A leucine in a helix of bacterial deoxyribokinase, the target here, offered a greasy foothold among loops rich in proline and glycine. A 77-residue minibinder was placed against this surface.

Target sequence: MAAKILLVGSVMMDLILRCERAPEPSESVLGHDYRNAPGGKGSNAAVAAARTGAQVSAYATIGDDANGEYLLDCWKKEGVDTTFTITKPGANTGFVAITLEDNGQNRLIIFPGANMLTPPDELEKVFENDFDAVLLQFEIPLETNAKAIELANKKGIITVLDAGPAQDYPLEKLPPVTILSPNETETKALVGIYPADHASCREAAQKLMARNGCKFVVLKLGERGSYLYGEGLDVMVPPYKVDAIDPTAAGDAFTGTLAKAFVEMGDLVEAAKYASASGALTCTQLGAQPSLPTAAEIDAFLATQK

Starting binder: MEISLKELKEKIEEEFKDNESAKKQILSSFDSVFGNAENVSKQEVSYFYEYYMLYIPPDDPELKKFVRELFEKILGE

Predicted starting complex, target first:
């Protein structure tokens, strides 16, 4: 049975500007190329899950503009159900301008737009449908996150909160989630600890759990793998070695795949290994959503890692 | 209940008439969130306040308190 996953989260149009280097003040530079691409932590996680075979529905908000229409079409082409996606009249769809320099440095200018207008009001109707898990991030109003978690908890639905972008969000205002999953900088922002080793990972996870009451903490540690804490777990999950060229969306791929894998496997360690493979493969290609692997690609990769 | 975005912006311009830097920052943040909407709900104004205070808080404690009190009044607290 395919996992039924609800995204309650963000969607963005990314404008990606490739150049040798960003201009200095008052300077004009020639670019290499530019393109629009679908993005947003929510959308990236949703598409990652969908490509691994999950049945994904998106509760998100777009503007009534051309960018919104484009993003809606992108989701439909990925098989993401847009029945619950909201169009907010007058609002601009979320947008990110990204400079990508030859030295690998990027710079972002973020316009949250309609994402910050995502209401809690329609979630009760949405949860009349059956879901196995809910994907969440911090790119929509906190009240909407809290409502989604509350409704999910009442029905025993798994909640996976990717705790980014990095800020000190008031975690104690949210109902407890099933899995709270920050990366290193997000962890430092939330609890003041950079998870540099097993002891600091454990301390950080304990503080995160104290703030939210979550069942599990899953720290995303990039090239060091991941750390799992809760329900008797206190383990490092090692990384897969790959020739990384673009880490964009790797954390989102991990979180979306983790939700799907945890629903299907019922074992967080095995789910984290599967999600880690998704994140690793995502790093081997340029871009956010174009780099997200299918289940077949993940399985083939894992077969080479025995 | 919906609120006229134009009227809300005018109230903010008056409250910040003596602090041009803060006025510009708040009004541009409004545009980033609300775009060209004509009306917004009190609920949506509270989401803007959440976004503003989380990501773009005033670094002056007196100004931060002023902003908090202004939005509490706007929201009918």
């Amino acid at each position: 049975m395919a996992a039924k996953i609800l995204l309650v989260g963000s969607v963005m149009m990314d404008l990606i500007l490739r150049c040798e280097r960003a201009p200095e003040p008052s300077e004009s530079v020639l670019g290499h190329d530019y393109r629009n691409a679908p993005g947003g932590k929510g959308s990236n996680a949703a598409v990652a899950a969908a490509r691994t075979g999950a049945q994904v529905s998106a509760y998100a908000t777009i503007g009534d503009d051309a960018n919104g229409e484009y993003l809606l079409d992108c989701w439909k082409k990925e098989g993401v159900d847009t029945t619950f996606t909201i169009t907010k009249p007058g609002a601009n769809t979320g947008f990110v301008a990204i400079t990508l320099e030859d030295n690998g440095q990027n710079r972002l200018i973020i316009f949250p737009g309609a994402n910050m207008l995502t209401p809690p009001d329609e979630l009760e109707k949405v949860f009349e449908n059956d879901f196995d898990a809910v994907l969440l991030q911090f790119e929509i109003p906190l009240e909407t996150n809290a409502k989604a978690i509350e409704l999910a908890n009442k029905k025993g639905i798994i909640t996976v909160l990717d705790a980014g972008p990095a800020q000190d969000y008031p975690l104690e205002k949210l109902p407890p989630v099933t899995i709270l999953s920050p990366n290193e900088t997000e962890t430092k922002a939330l609890v003041g600890i950079y998870p540099a080793d097993h002891a600091s990972c454990r301390e950080a996870a304990q503080k995160l759990m104290a703030r939210n009451g979550c069942k599990f903490v899953v720290l995303k540690l990039g090239e060091r793998g991941s750390y799992l804490y809760g329900e008797g777990l206190d383990v490092m999950v090692p990384p897969y070695k790959v020739d990384a060229i673009d880490p964009t969306a790797a954390g989102d791929a991990f979180t979306g795949t983790l939700a799907k894998a945890f629903v299907e496997m019922g074992d967080l360690v095995e789910a984290a290994k599967y999600a880690s493979a998704s994140g690793a493969l995502t790093c081997t290609q340029l871009g956010a959503q174009p780099s997200l692997p299918t289940a077949a690609e993940i399985d083939a990769f894992l077969a080479t890692q025995k | 209940m919906e609120i006229s975005l134009k009227e809300l912006k005018e109230k903010i311009e008056e409250e910040f008439k003596d602090n041009e830097s803060a006025k510009k920052q708040i009004l541009s943040s409004f545009d980033s969130v609300f775009g060209n909407a004509e009306n917004v709900s009190k609920q949506e104004v509270s989401y803007f306040y959440e976004y503003y205070m989380l990501y773009i808080p005033p670094d002056d404690p007196e100004l931060k308190k002023f902003v908090r009190e202004l939005f509490e009044k706007i929201l009918g607290e």

That leucine, Leu117, met the binder's Phe34 and Glu44, and the binder's third helix supplied most of the other contacts. All structures and binding changes below came from a model's assessment of each variant's interface, and none was measured.

## Variant 1: Q43R

Gln43, in the binder's third helix, hydrogen-bonded to the target's Asp121. Replacing it with arginine had a positive predicted effect, and this became the working design. Arg43 formed a salt bridge with Asp121 and lay against Pro120. Its charged tip probably suited the acid, while its long stem covered the proline ring.

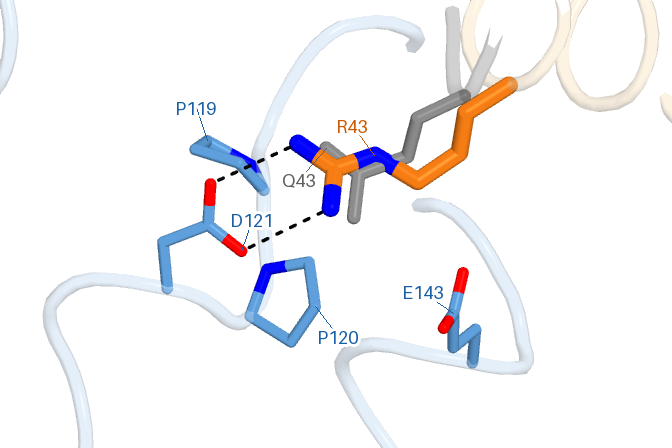
Q43R near the target's Pro120, Asp121 and Glu143, with the old side chain gray, the new one orange and target residues blue. These views use one predicted model apiece and draw its polar contacts as dashes; only those that persist from model to model count as bonds in the text.

## Variant 2: E50N

Further along that helix, Glu50 rested on the target's Leu142 and hydrogen-bonded to its backbone. The predicted effect of asparagine was strongly negative. Asn50 kept no steady contact, probably because it was too short to reach.

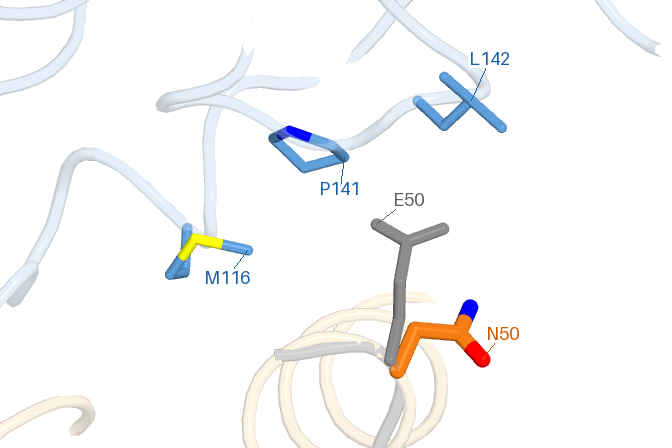
E50N with the target's Met116, Pro141 and Leu142.

## Variant 3: G35S and N36I

In the binder's loop, Gly35 grazed the target's Gly90 and Asn92, while Asn36 made a backbone-to-backbone hydrogen bond with Gly90. Together, the mutations had a large negative predicted effect. The model could not place the variant confidently, so its contacts were uncertain. Losing a flexible glycine or adding a branched isoleucine might have strained the loop.

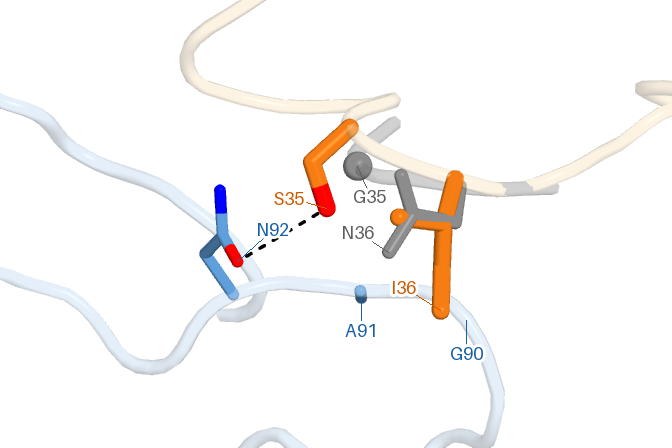
G35S and N36I beside the target's Gly90, Ala91 and Asn92.

## Variant 4: L54T

Leu54, late in the third helix, leaned on the target's Tyr169 and hydrogen-bonded to Gln167 through backbone. With threonine, the predicted effect was neutral, and the working design kept leucine. Thr54 touched Gln167 instead, and the binder's Val33 slipped off Leu117. The contact with Tyr169 seemed dispensable.

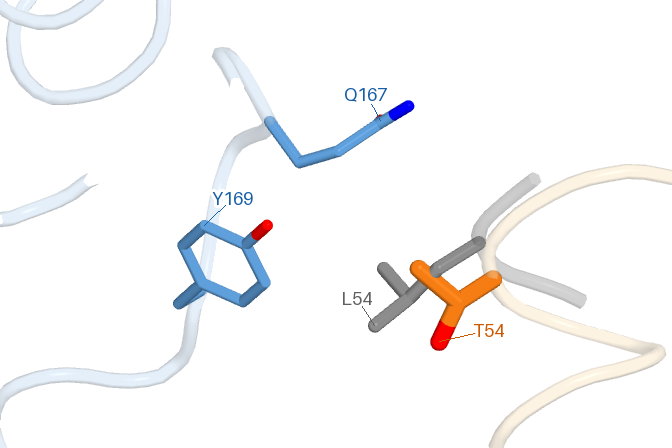
L54T with the target's Gln167 and Tyr169.

## Variant 5: Y47F and Y55G

Both tyrosines sat in the third helix. Tyr47 covered the target's Pro141 and hydrogen-bonded to Glu143; Tyr55 contacted Gln167 and Tyr169, with hydrogen bonds to Tyr169 and the Phe138 backbone. The pair's predicted effect was sharply negative.

Phe47 spread onto Met116, Leu117 and Pro120 but lacked the hydroxyl for Glu143, and Gly55 made no lasting contact. The binder's Ser32 and Val33 gained bonds to Asn92, while Glu50 lost its bond to Leu142. The missing hydroxyl, or a helix weakened by glycine, could have been responsible.

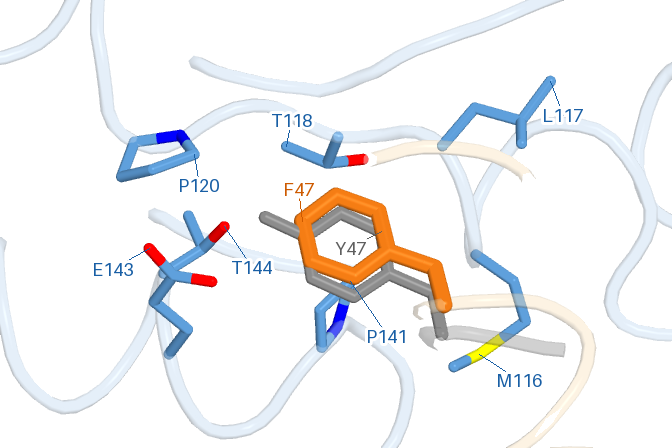
Y47F among the target's Met116, Leu117, Pro120, Pro141 and Glu143.

## Variant 6: Y55W

Here Tyr55 alone, with its bonds to the target's Phe138 and Tyr169, gave way to tryptophan. The predicted effect was negligible, and tyrosine stayed. Trp55 only brushed Gln167, and the binder's Glu50 again lost its hydrogen bond. Apparently none of these bonds was essential, so the cost of E50N may have come more from lost packing or charge.

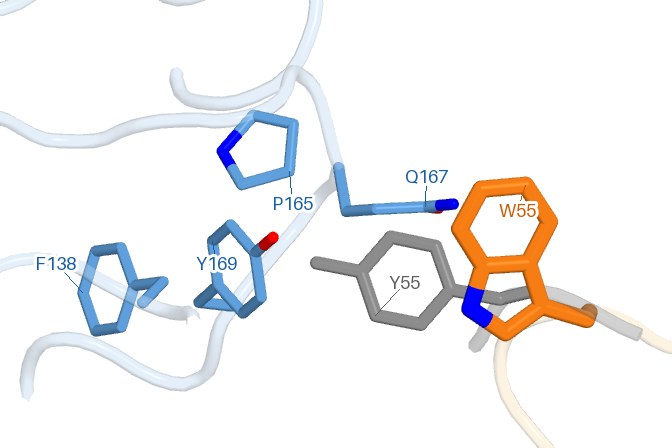
Y55W near the target's Phe138, Gln167 and Tyr169.

## Variant 7: A37M

Ala37, in the binder's loop, made only glancing contact with the target's Gly90. Methionine had a positive predicted effect and entered the working design. Met37 lay across Lys88, Gly90, Ala91 and Leu117, with a backbone hydrogen bond to Gly90. Its flexible, nonpolar chain probably filled space that alanine left empty.

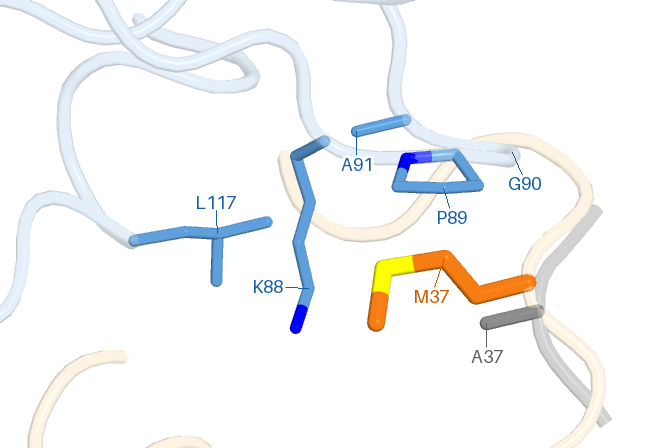
A37M with the target's Lys88, Gly90, Ala91 and Leu117.

## Variant 8: S28G and V33I

In the binder's second helix, Ser28 had no steady partner, and Val33 skimmed the target's Pro112, Gly113, Ala114, Met116 and Leu117. The predicted effect was positive, and both mutations were carried forward. Gly28 remained out of contact, whereas Ile33 settled against Pro112, Met116 and Leu117. A closer hydrophobic fit was a plausible cause, though the glycine's share was not separated.

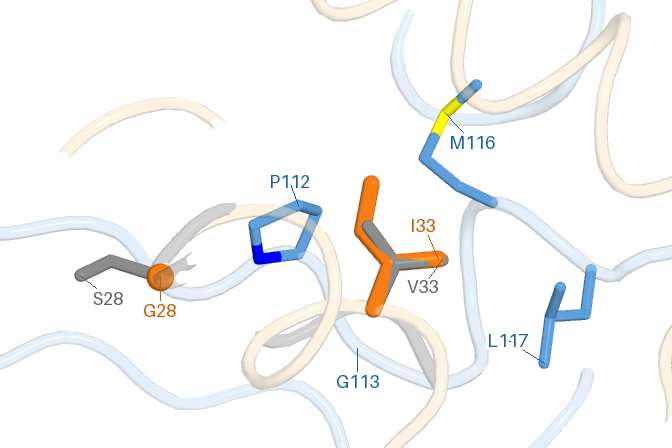
V33I and S28G, with the target's Pro112, Gly113, Met116 and Leu117.

## Variant 9: R43T and Y51L

In the working design, Arg43 lay on the target's Pro120 and formed salt bridges with both Asp121 and Glu143. Tyr51, two turns along, rested on Pro112 and Met116. Mutating both produced a large negative predicted effect.

Thr43 scarcely reached Glu143, while Leu51 kept the tyrosine's partners. The binder's Ile33 left Pro112, and Tyr47 picked up Met116. The lost salt bridges were the obvious suspects, but the smaller side chain at 51 may have contributed.

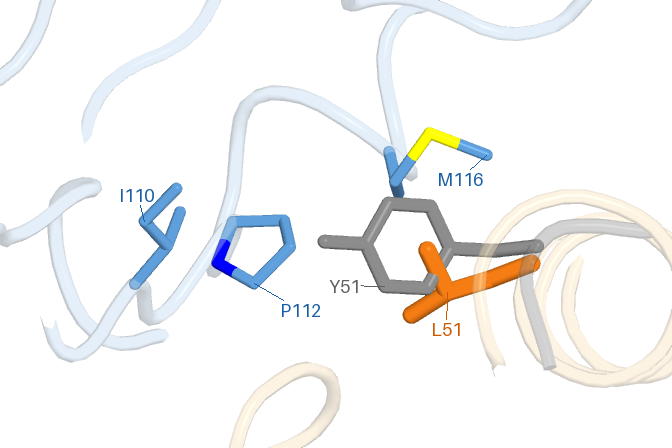
Y51L against the target's Ile110, Pro112 and Met116.

## Variant 10: E44T

Glu44, in the third helix, paired with the target's Lys88 and pressed against Leu117. For threonine, the predicted effect was strongly negative. Thr44 only grazed Leu117, the salt bridge vanished, and the binder's Leu54 stopped packing against Gln167. Glutamate's charge and reach probably both mattered.

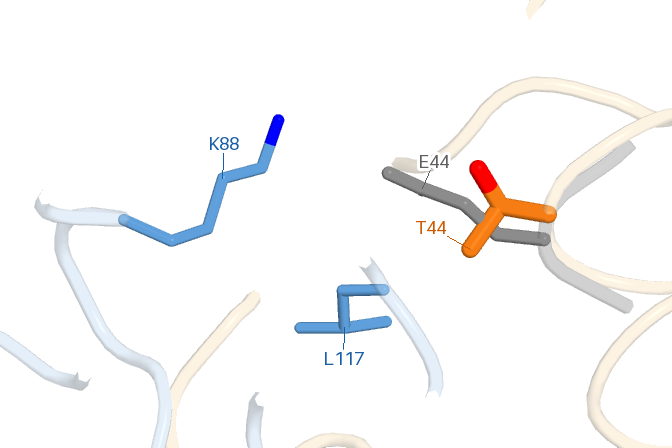
E44T beside the target's Lys88 and Leu117.

## Variant 11: I33V and R43M

Ile33 had contacted the target's Pro112, Met116 and Leu117, and Arg43 had engaged Pro120, Asp121 and Glu143. The combined predicted effect was negative by a wide margin. Val33 held only Leu117, and Met43 made faint contact with Pro120 and Asp121. Length without charge seemed a poor match for the acids, although valine's looser fit could share the blame.

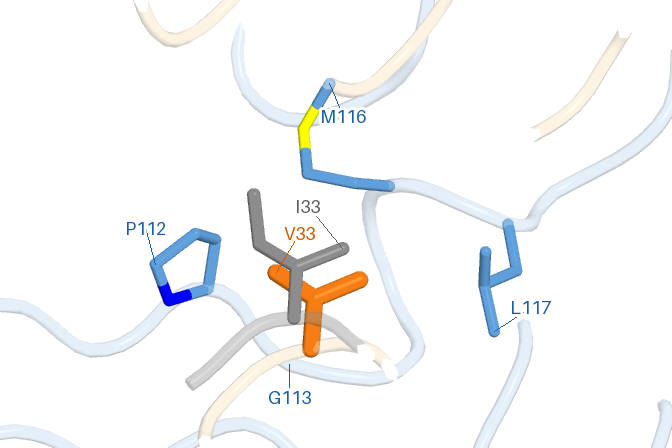
I33V with the target's Pro112, Gly113, Met116 and Leu117.

## Variant 12: I33V and Y47R

The same shortening of Ile33 was combined with replacing Tyr47, which lay on the target's Pro141 and hydrogen-bonded to Glu143. A large negative predicted effect followed.

Val33 kept Met116 and Leu117 but lost Pro112. Arg47 contacted Pro120 and Pro141 and formed a salt bridge with Glu143, while the binder's Arg43 left Pro120 and Leu54 loosened from Gln167. The two arginines may have competed for space, but valine's role could not be excluded.

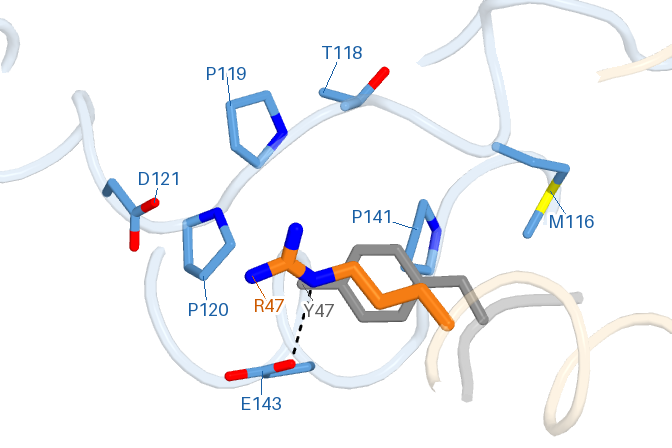
Y47R among the target's Pro120, Asp121, Pro141 and Glu143.

## Variant 13: I33A

Ile33, set against the target's Pro112, Met116 and Leu117, was cut back to alanine. The predicted effect was negative. Ala33 just skimmed Gly113, Met116 and Leu117, suggesting that this patch needed nonpolar bulk.

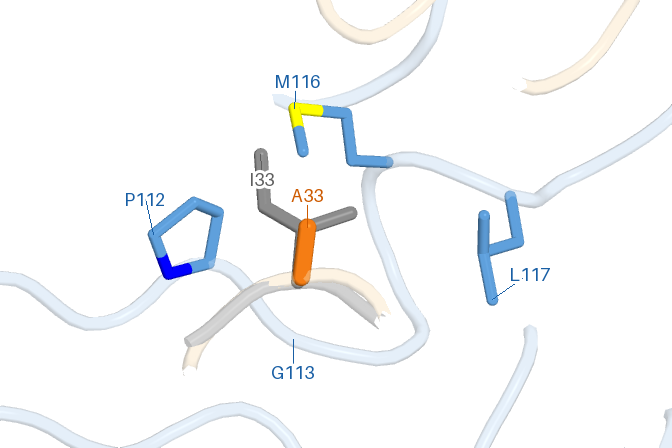
I33A facing the target's Pro112, Gly113, Met116 and Leu117.

## Variant 14: L54Q

Leu54 contacted the target's Gln167 and Tyr169, with a backbone hydrogen bond to the former. Glutamine's predicted effect was essentially nil, so leucine remained. Gln54 touched both only lightly. As with threonine, this edge of the interface appeared tolerant.

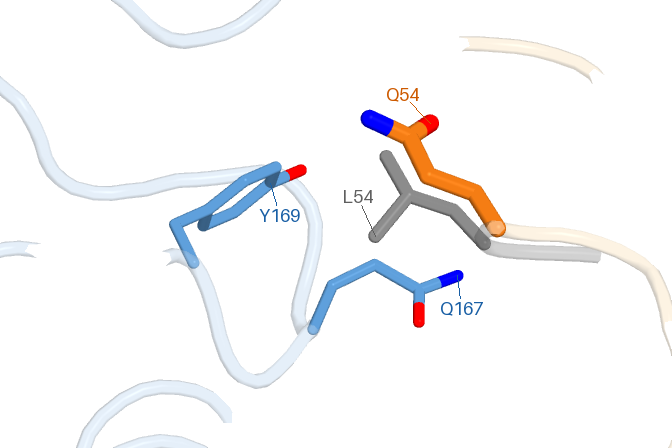
L54Q near the target's Gln167 and Tyr169.

## What the target wanted

The best design was variant 8, carrying S28G, V33I, A37M and Q43R. Its interface was modelled confidently, and its predicted binding was far better than the starting binder's.

Final binder: MEISLKELKEKIEEEFKDNESAKKQILGSFDSIFGNMENVSKREVSYFYEYYMLYIPPDDPELKKFVRELFEKILGE

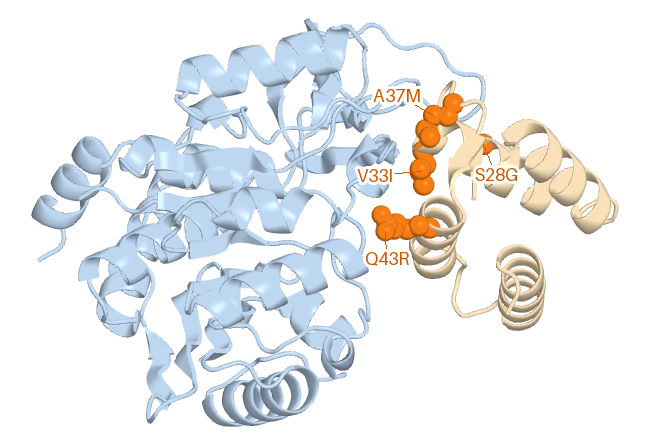
The final complex, with the target pale blue, the binder pale orange and side chains that differ from the start as orange spheres.

The predictions favored nonpolar bulk around the target's Leu117: isoleucine at binder position 33, also reaching Pro112 and Met116, and methionine at 37, covering the Lys88 to Ala91 loop. They favored long, complementary charges, with Arg43 facing Asp121 and Glu143, and Glu44 facing Lys88. Glu50 was preferred to asparagine against Leu142.

Keeping the binder's Gly35, Asn36, Tyr47 and Tyr51 looked prudent, though each was changed only in a pair. Position 54 tolerated polar residues, and 55 another aromatic. The predictions argued against shortening the side chains at 33, 44 and 50 and, less directly, against removing the charge at 43.